Student: The target is a LytTR family transcriptional regulator DNA-binding domain-containing protein.

Target sequence: MSTLEIIAKLTSTFVQTHTSFIINMEHIREIGKNYVRLSNCENIIELPISRKFKTDALTKILMRKRDLF

Starting nanobody, numbered sequentially: QVQLVESGGGLVQPGGSLRLSCAASGFTGYIDFSAWFRQAPGKEREGVSWLDSDDGTTTYVDSVKDRFTISRHNANNTVYLQMNMLKPEDTAIYYCAAFIVYGDSSGAPGEFYWGQGTQVTVSS

Predicted complex (target, then binder):
């Protein structure tokens, strides 16, 4: 797997929601105005979505959900 | 049931204008975030314009800046895209999308919705 292929996979699966947080969109269970909830097996983690990253994060999540319809 | 219904598409000559509407209904919360996307034949769907309802911030892809304007009418949950100086490369199906939050409190959950799309054709 080339570096370019690795980068493409990371950008298609992961999104930054906050200065401190990059999340795996495959694990999103719930989205609110300013947060996402993720599951990892039996754990639920709530992380913030900051204003700076909101548009880009919501766009990536929205585009991923389009593929499920 | 939540529905987003686009209208206002059609056939127009280069240099012309169209205004697209996206009427949202069937929910008890509010639109937190809305956007317009487009998909040209044989291409991936791409973002065109975004509106954050909290602070009114608008964002545009470079190719439509100064030609397109996104706006909303608060009273009727309708999002608009004013498209001026249309070019053949603007030909696409235009979709509206929204993130709708289910309630009044901060921290309430929400969900994404897509409209069915409206065709815009710019042809000489």
């Amino acid at each position: 797997m080339s570096t370019l292929e690795i980068i493409a996979k990371l950008t298609s699966t992961f999104v930054q929601t906050h200065t401190s947080f990059i999340i795996n969109m495959e694990h999103i269970r719930e989205i609110g105005k300013n947060y996402v909830r993720l599951s990892n097996c039996e754990n639920i983690i709530e992380l913030p979505i900051s204003r700076k990253f909101k548009t880009d994060a919501l766009t990536k999540i929205l585009m991923r959900k389009r593929d499920l319809f | 049931q939540v529905q987003l219904v686009e209208s206002g598409g059609g056939l127009v000559q280069p240099g012309g204008s169209l205004r697209l509407s996206c009427a949202a209904s069937g929910f008890t919360g509010y639109i937190d975030f809305s956007a317009w996307f487009r998909q040209a034949p044989g291409k991936e769907r791409e973002g065109v314009s975004w509106l954050d309802s909290d602070d009114g911030t608008t964002t545009y892809v470079d190719s439509v800046k100064d030609r397109f304007t996104i706006s909303r009418h608060n009273a009727n949950n309708t999002v608009y895209l004013q498209m001026n100086m249309l070019k053949p490369e603007d030909t696409a199906i235009y979709y509206c999308a929204a993130f709708i939050v289910y309630g009044d409190s901060s921290g309430a959950p929400g969900e994404f919705y897509w409209g069915q799309g409206t065709q815009v054709t710019v042809s000489s």

Every structure, gain, loss and tie here is computed rather than measured.

What does isoleucine in place of the binder's Val101, in CDR3, do?

Tutor: It gives a predicted gain and is kept. Valine rests against target Lys33, while isoleucine also reaches Gly32, and binder Asp54 now packs against Lys33 too. The extra carbon probably covers more of this surface.

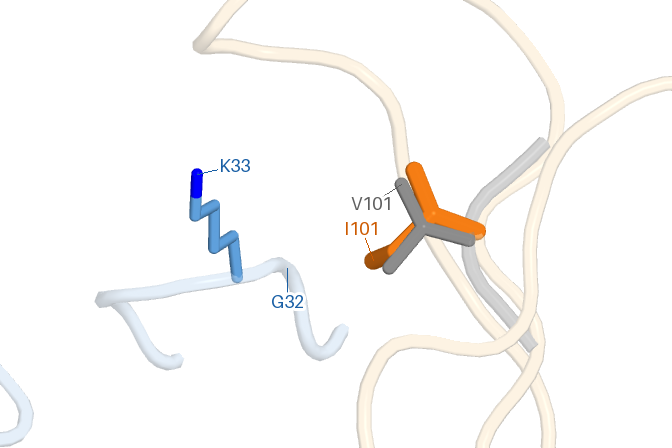
Isoleucine in place of Val101, with the old side chain gray, the new one orange, and target Gly32 and Lys33 blue. Here and below, any dashes link polar atoms that lie close in one sampled model; the description keeps to bonds found in a majority of the models.

Student: And tryptophan in place of Phe33, in CDR1?

Tutor: Another predicted gain, carried forward with Ile101. Phenylalanine lies on the target's helical Thr55 and Leu58; tryptophan lies on Leu58, Thr59 and Leu62. The broader ring seems to suit these exposed leucines.

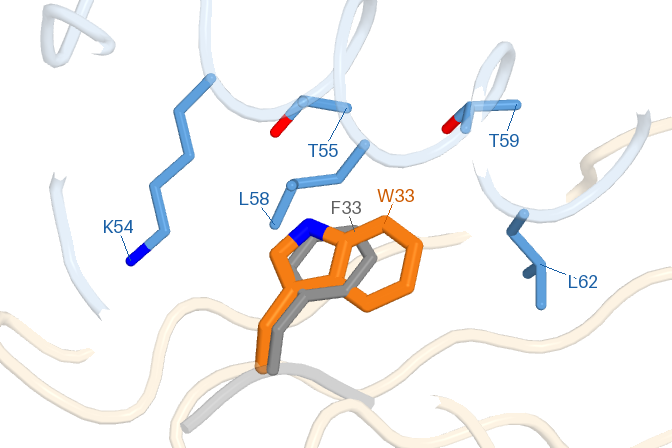
Tryptophan in place of Phe33, beside target Thr55, Leu58, Thr59 and Leu62.

Student: What about asparagine in place of Asp32, in CDR1, with tyrosine in place of Phe99, in CDR3?

Tutor: The pair brings a predicted loss against the best design so far and is dropped. Asp32's salt bridge to target Lys54 becomes a hydrogen bond. Phe99 packs on target Ile31 and Gly32, whereas tyrosine keeps only Ile31, adding a hydrogen bond to its backbone. Binder Ile101 also loses Gly32. Either change could be responsible.

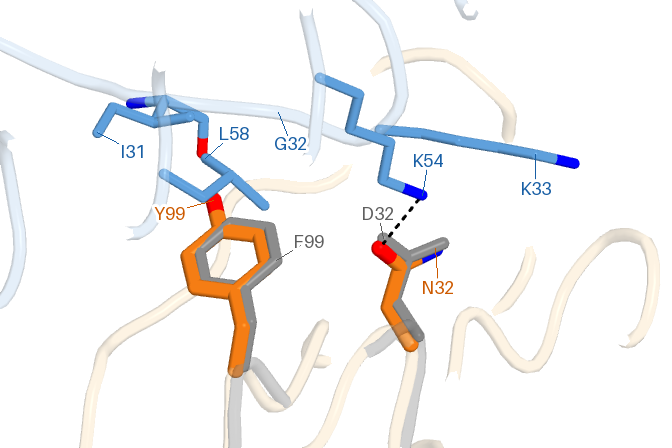
Asparagine in place of Asp32 and tyrosine in place of Phe99, near target Ile31, Gly32 and Lys54.

Student: How does aspartate in place of Tyr102, in CDR3, fare?

Tutor: The prediction hardly moves, so tyrosine stays. Neither residue makes lasting contact with the target. Binder Asp52 loses its salt bridge to target Arg51, at no evident cost.

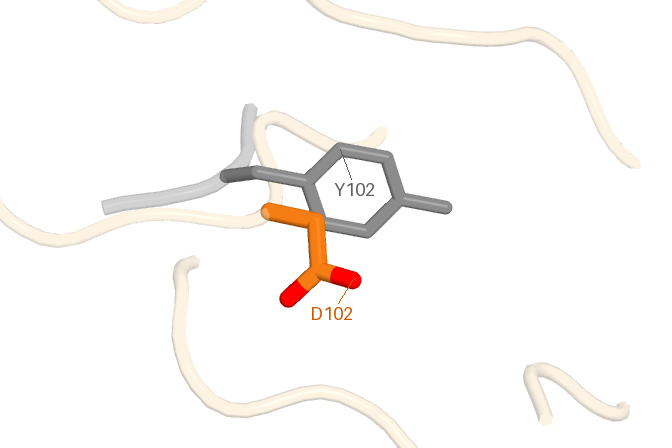
Aspartate in place of Tyr102, with no target residue close enough to draw.

Student: Suppose we put glutamate in place of Phe99?

Tutor: That is a large predicted loss, and phenylalanine stays. The binder can no longer be placed reliably, so there are no new contacts to read. Burying a charge where the ring meets target Ile31 and Gly32 is probably costly.

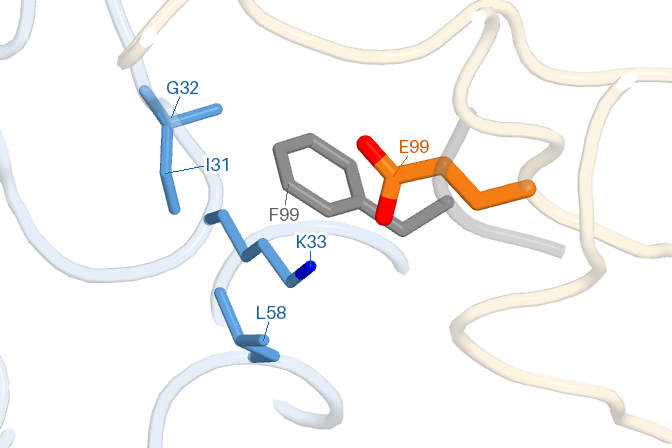
Glutamate in place of Phe99, with target Ile31, Gly32, Lys33 and Leu58.

Student: And threonine in place of Asp55, in CDR2?

Tutor: It is a predicted tie and is not adopted. Threonine still leans on target Arg51 but cannot keep aspartate's salt bridge, and binder Asp52 loses its bridge to that arginine too. These charge pairs appear dispensable, perhaps because water competes for them.

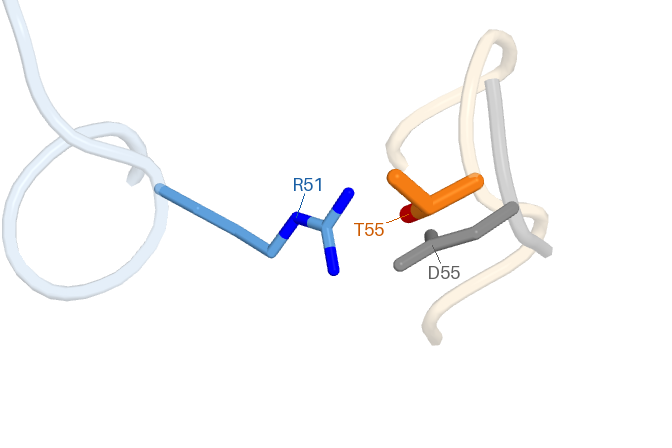
Threonine in place of Asp55, beside target Arg51.

Student: What happens with tryptophan in place of Tyr30, in CDR1?

Tutor: There is no real predicted difference, so Tyr30 remains. Tyrosine only grazes target Lys33, and tryptophan finds no consistent partner. A bigger ring seems to offer little without a surface to cover.

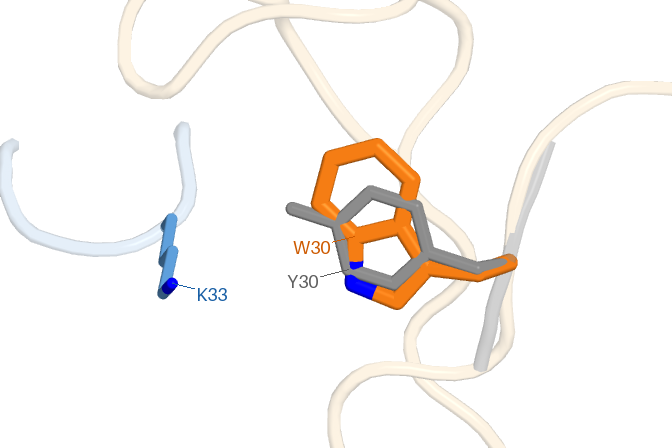
Tryptophan in place of Tyr30, near target Lys33.

Student: How about leucine in place of Phe99?

Tutor: It comes out level in the predictions, and phenylalanine is retained. Leucine holds target Ile31 but gives up Gly32, while binder Phe112 gains contact with Ile31 and the backbone of binder Ala108 bonds to target Tyr35. Nonpolar character may matter more here than an aromatic ring.

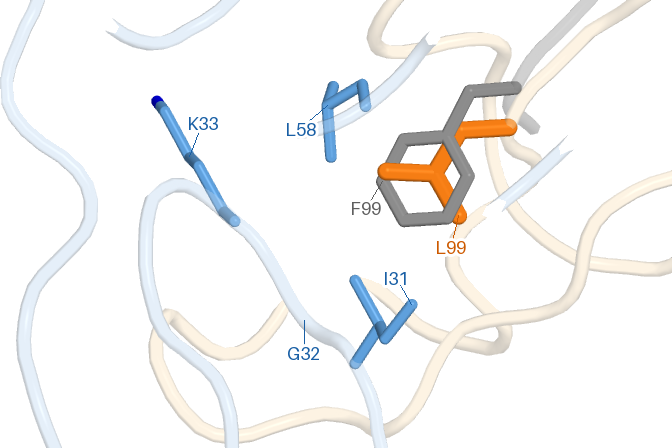
Leucine in place of Phe99, with target Ile31, Gly32, Lys33 and Leu58.

Student: And histidine in place of Phe99?

Tutor: A predicted loss follows, so it is set aside. Histidine keeps both target Ile31 and Gly32 and adds a hydrogen bond to Ile31's backbone, so the contacts alone don't explain this. Stripping water from a polar ring may cost more than the bond repays.

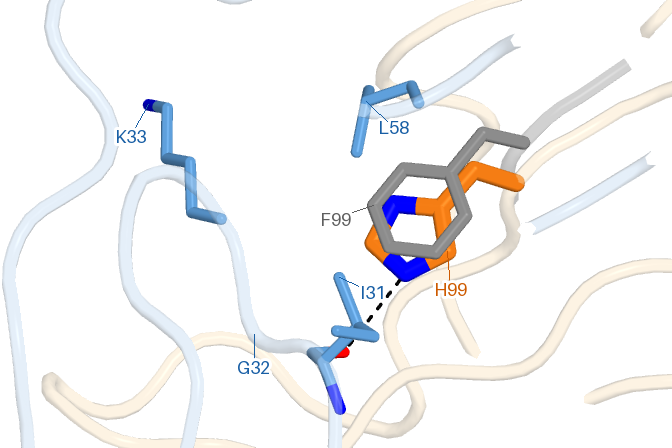
Histidine in place of Phe99, with target Ile31, Gly32, Lys33 and Leu58.

Student: What comes of aspartate in place of Glu111 with leucine in place of Phe112, both in CDR3?

Tutor: Together they yield a predicted gain and join the best design so far. The shorter acid keeps the salt bridge to target Lys65. Leucine lets go of Lys65 but retains phenylalanine's packing on the helical Leu58, Ile61 and Leu62. Binder Trp33 also gains target Lys54 and Thr55, hydrogen bonding to the latter. The binder may sit more snugly along the helix, though neither change can be credited alone.

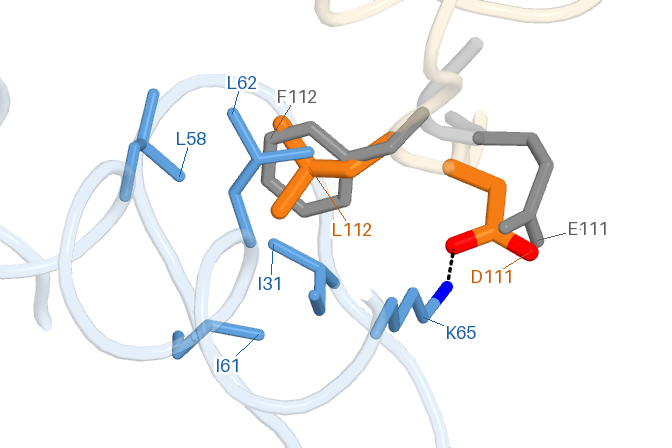
Aspartate in place of Glu111 and leucine in place of Phe112, near target Leu58, Ile61, Leu62 and Lys65.

Student: What about proline in place of Asp55 with leucine in place of Gly110, in CDR3?

Tutor: The predicted loss is large, and both are discarded. Proline gives up the salt bridge and only brushes target Arg51. Leucine packs on target Ile28 and Ile31, but glycine's backbone-to-backbone hydrogen bond with Ile31 is gone, as is binder Gly107's bond to target Tyr35. A side chain may pry the loop off the target's strand, though proline could contribute.

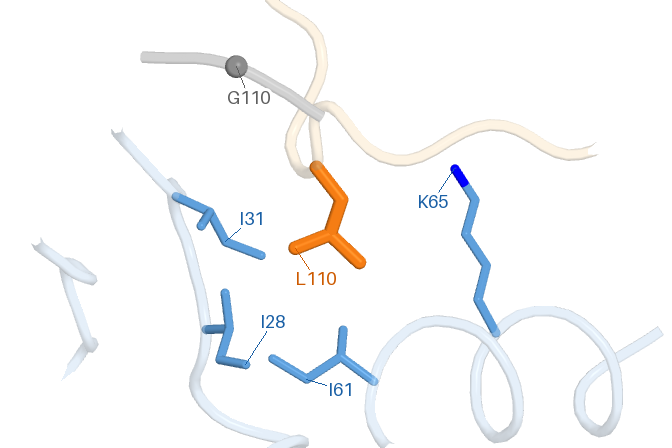
Leucine in place of Gly110, with the old binder laid onto the new pose, near target Ile28, Ile31, Ile61 and Lys65.

Student: And aspartate in place of Gly110, by itself?

Tutor: This too is a large predicted loss, with no dependable pose, so glycine stays. Having no side chain probably lets it approach closely enough to pair with the backbone of target Ile31.

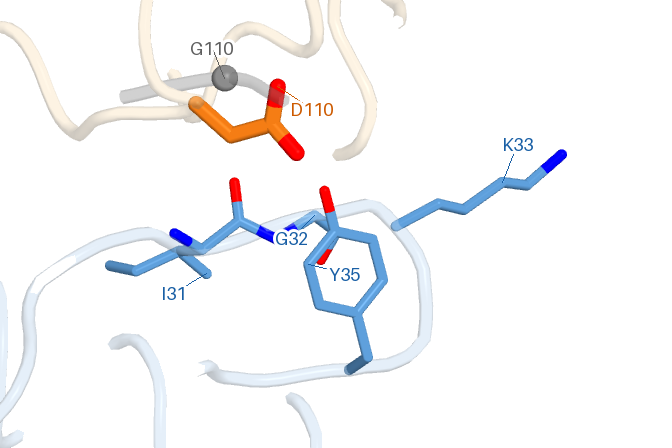
Aspartate in place of Gly110, laid onto the earlier design's pose, near target Ile31, Gly32, Lys33 and Tyr35.

Student: What does isoleucine in place of Tyr113, in CDR3, do?

Tutor: The predicted effect is neutral, and tyrosine remains. Both residues merely skim target Leu62. Contacts appear elsewhere, including a bond from binder Leu112's backbone to target Lys65, without evident benefit.

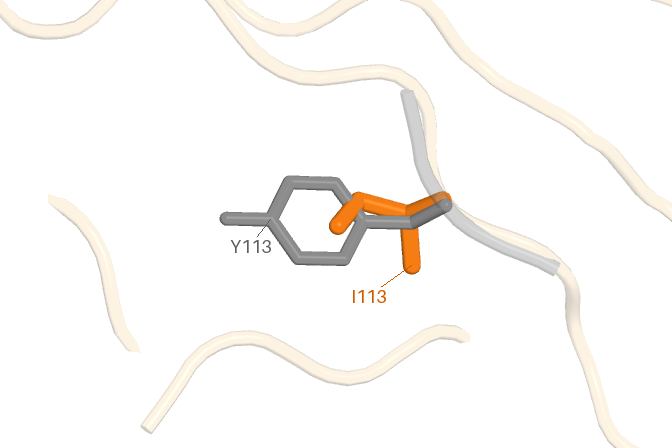
Isoleucine in place of Tyr113, with no target residue near enough to show.

Student: And glutamate in place of Asp52, in CDR2?

Tutor: Predictions put it about even, so aspartate stays. Aspartate packs against target Lys54 and forms a salt bridge with it, while the longer glutamate only grazes target Arg51 and Thr55. Some neighbouring packing also disappears, suggesting that this charged patch is forgiving.

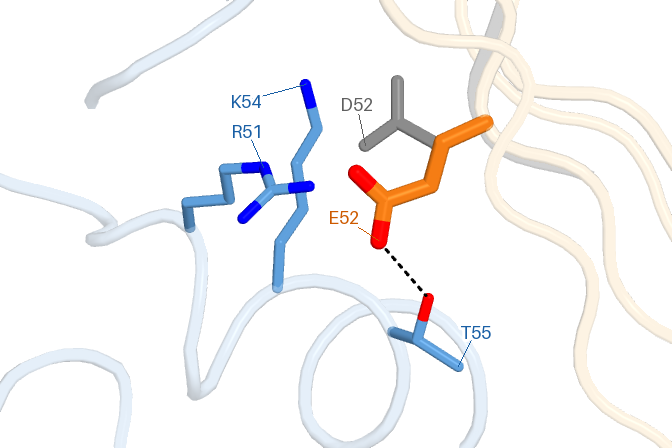
Glutamate in place of Asp52, near target Arg51, Lys54 and Thr55.

Student: How does asparagine in place of Pro109, in CDR3, fare with isoleucine in place of Leu112?

Tutor: They produce a large predicted loss, and neither is kept. Proline's packing on target Glu30 gives way to hydrogen bonds with Glu30, Tyr35 and Arg37. Isoleucine holds target Ile61 and Leu62 but misses Leu58, and binder Trp33 loses its packing on Lys54 and Thr55. A floppier loop or poorer helix packing could be to blame.

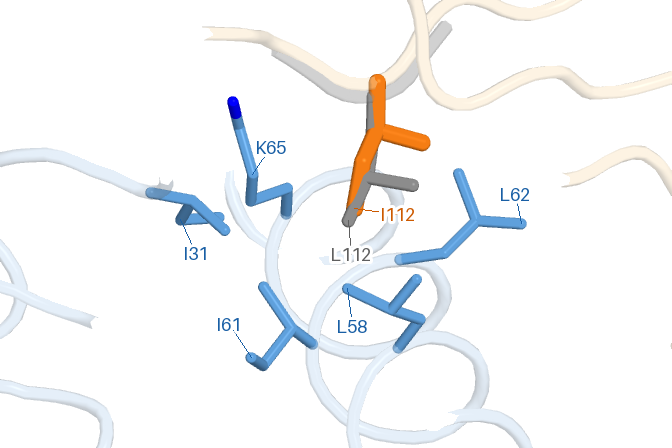
Isoleucine in place of Leu112, with target Ile31, Leu58, Ile61, Leu62 and Lys65.

Student: What about tryptophan in place of Phe99?

Tutor: It causes a large predicted loss, leaving no trustworthy pose, and is dropped. Phenylalanine by now touches target Ile31, Gly32 and Leu58, between strand and helix. The double ring is probably too bulky for that space.

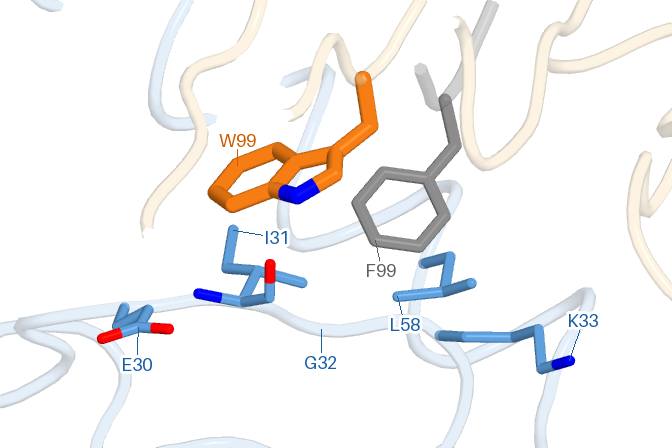
Tryptophan in place of Phe99, with target Glu30, Ile31, Gly32, Lys33 and Leu58.

Student: Which design is best overall?

Tutor: The one carrying Trp33, Ile101, Asp111 and Leu112. It shows a large predicted gain over the start and has a confidently modelled interface.

Its sequence: QVQLVESGGGLVQPGGSLRLSCAASGFTGYIDWSAWFRQAPGKEREGVSWLDSDDGTTTYVDSVKDRFTISRHNANNTVYLQMNMLKPEDTAIYYCAAFIIYGDSSGAPGDLYWGQGTQVTVSS

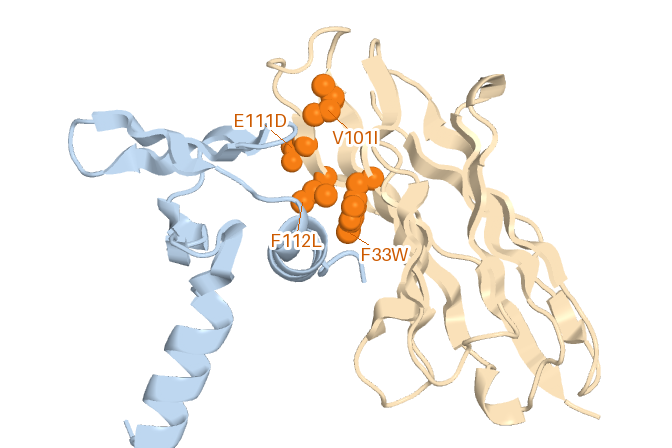
The whole final complex, with the target pale blue, the binder pale orange, and side chains that differ from the start as orange spheres.

Student: So what does this target want from a binder?

Tutor: The predictions favor nonpolar cover for the target's helix around Leu58, Ile61, Leu62 and Met63. Binder Trp33 and Leu112 supply it, alongside framework Phe37 and Trp114, which were never varied. At the target's Ile31 and Gly32, they favor isoleucine at binder position 101, a nonpolar residue no larger than phenylalanine at 99, and glycine at 110 for backbone pairing.

Binder aspartates 32, 52, 54, 55 and 111 face the target's Lys33, Arg51, Lys54 and Lys65, although the salt bridges from 52 and 55 look optional. The changes at binder positions 30, 102 and 113 make little difference. The predictions argue against polar, charged or oversized residues at 99, adding a side chain at 110, and trading close packing for extra hydrogen bonds.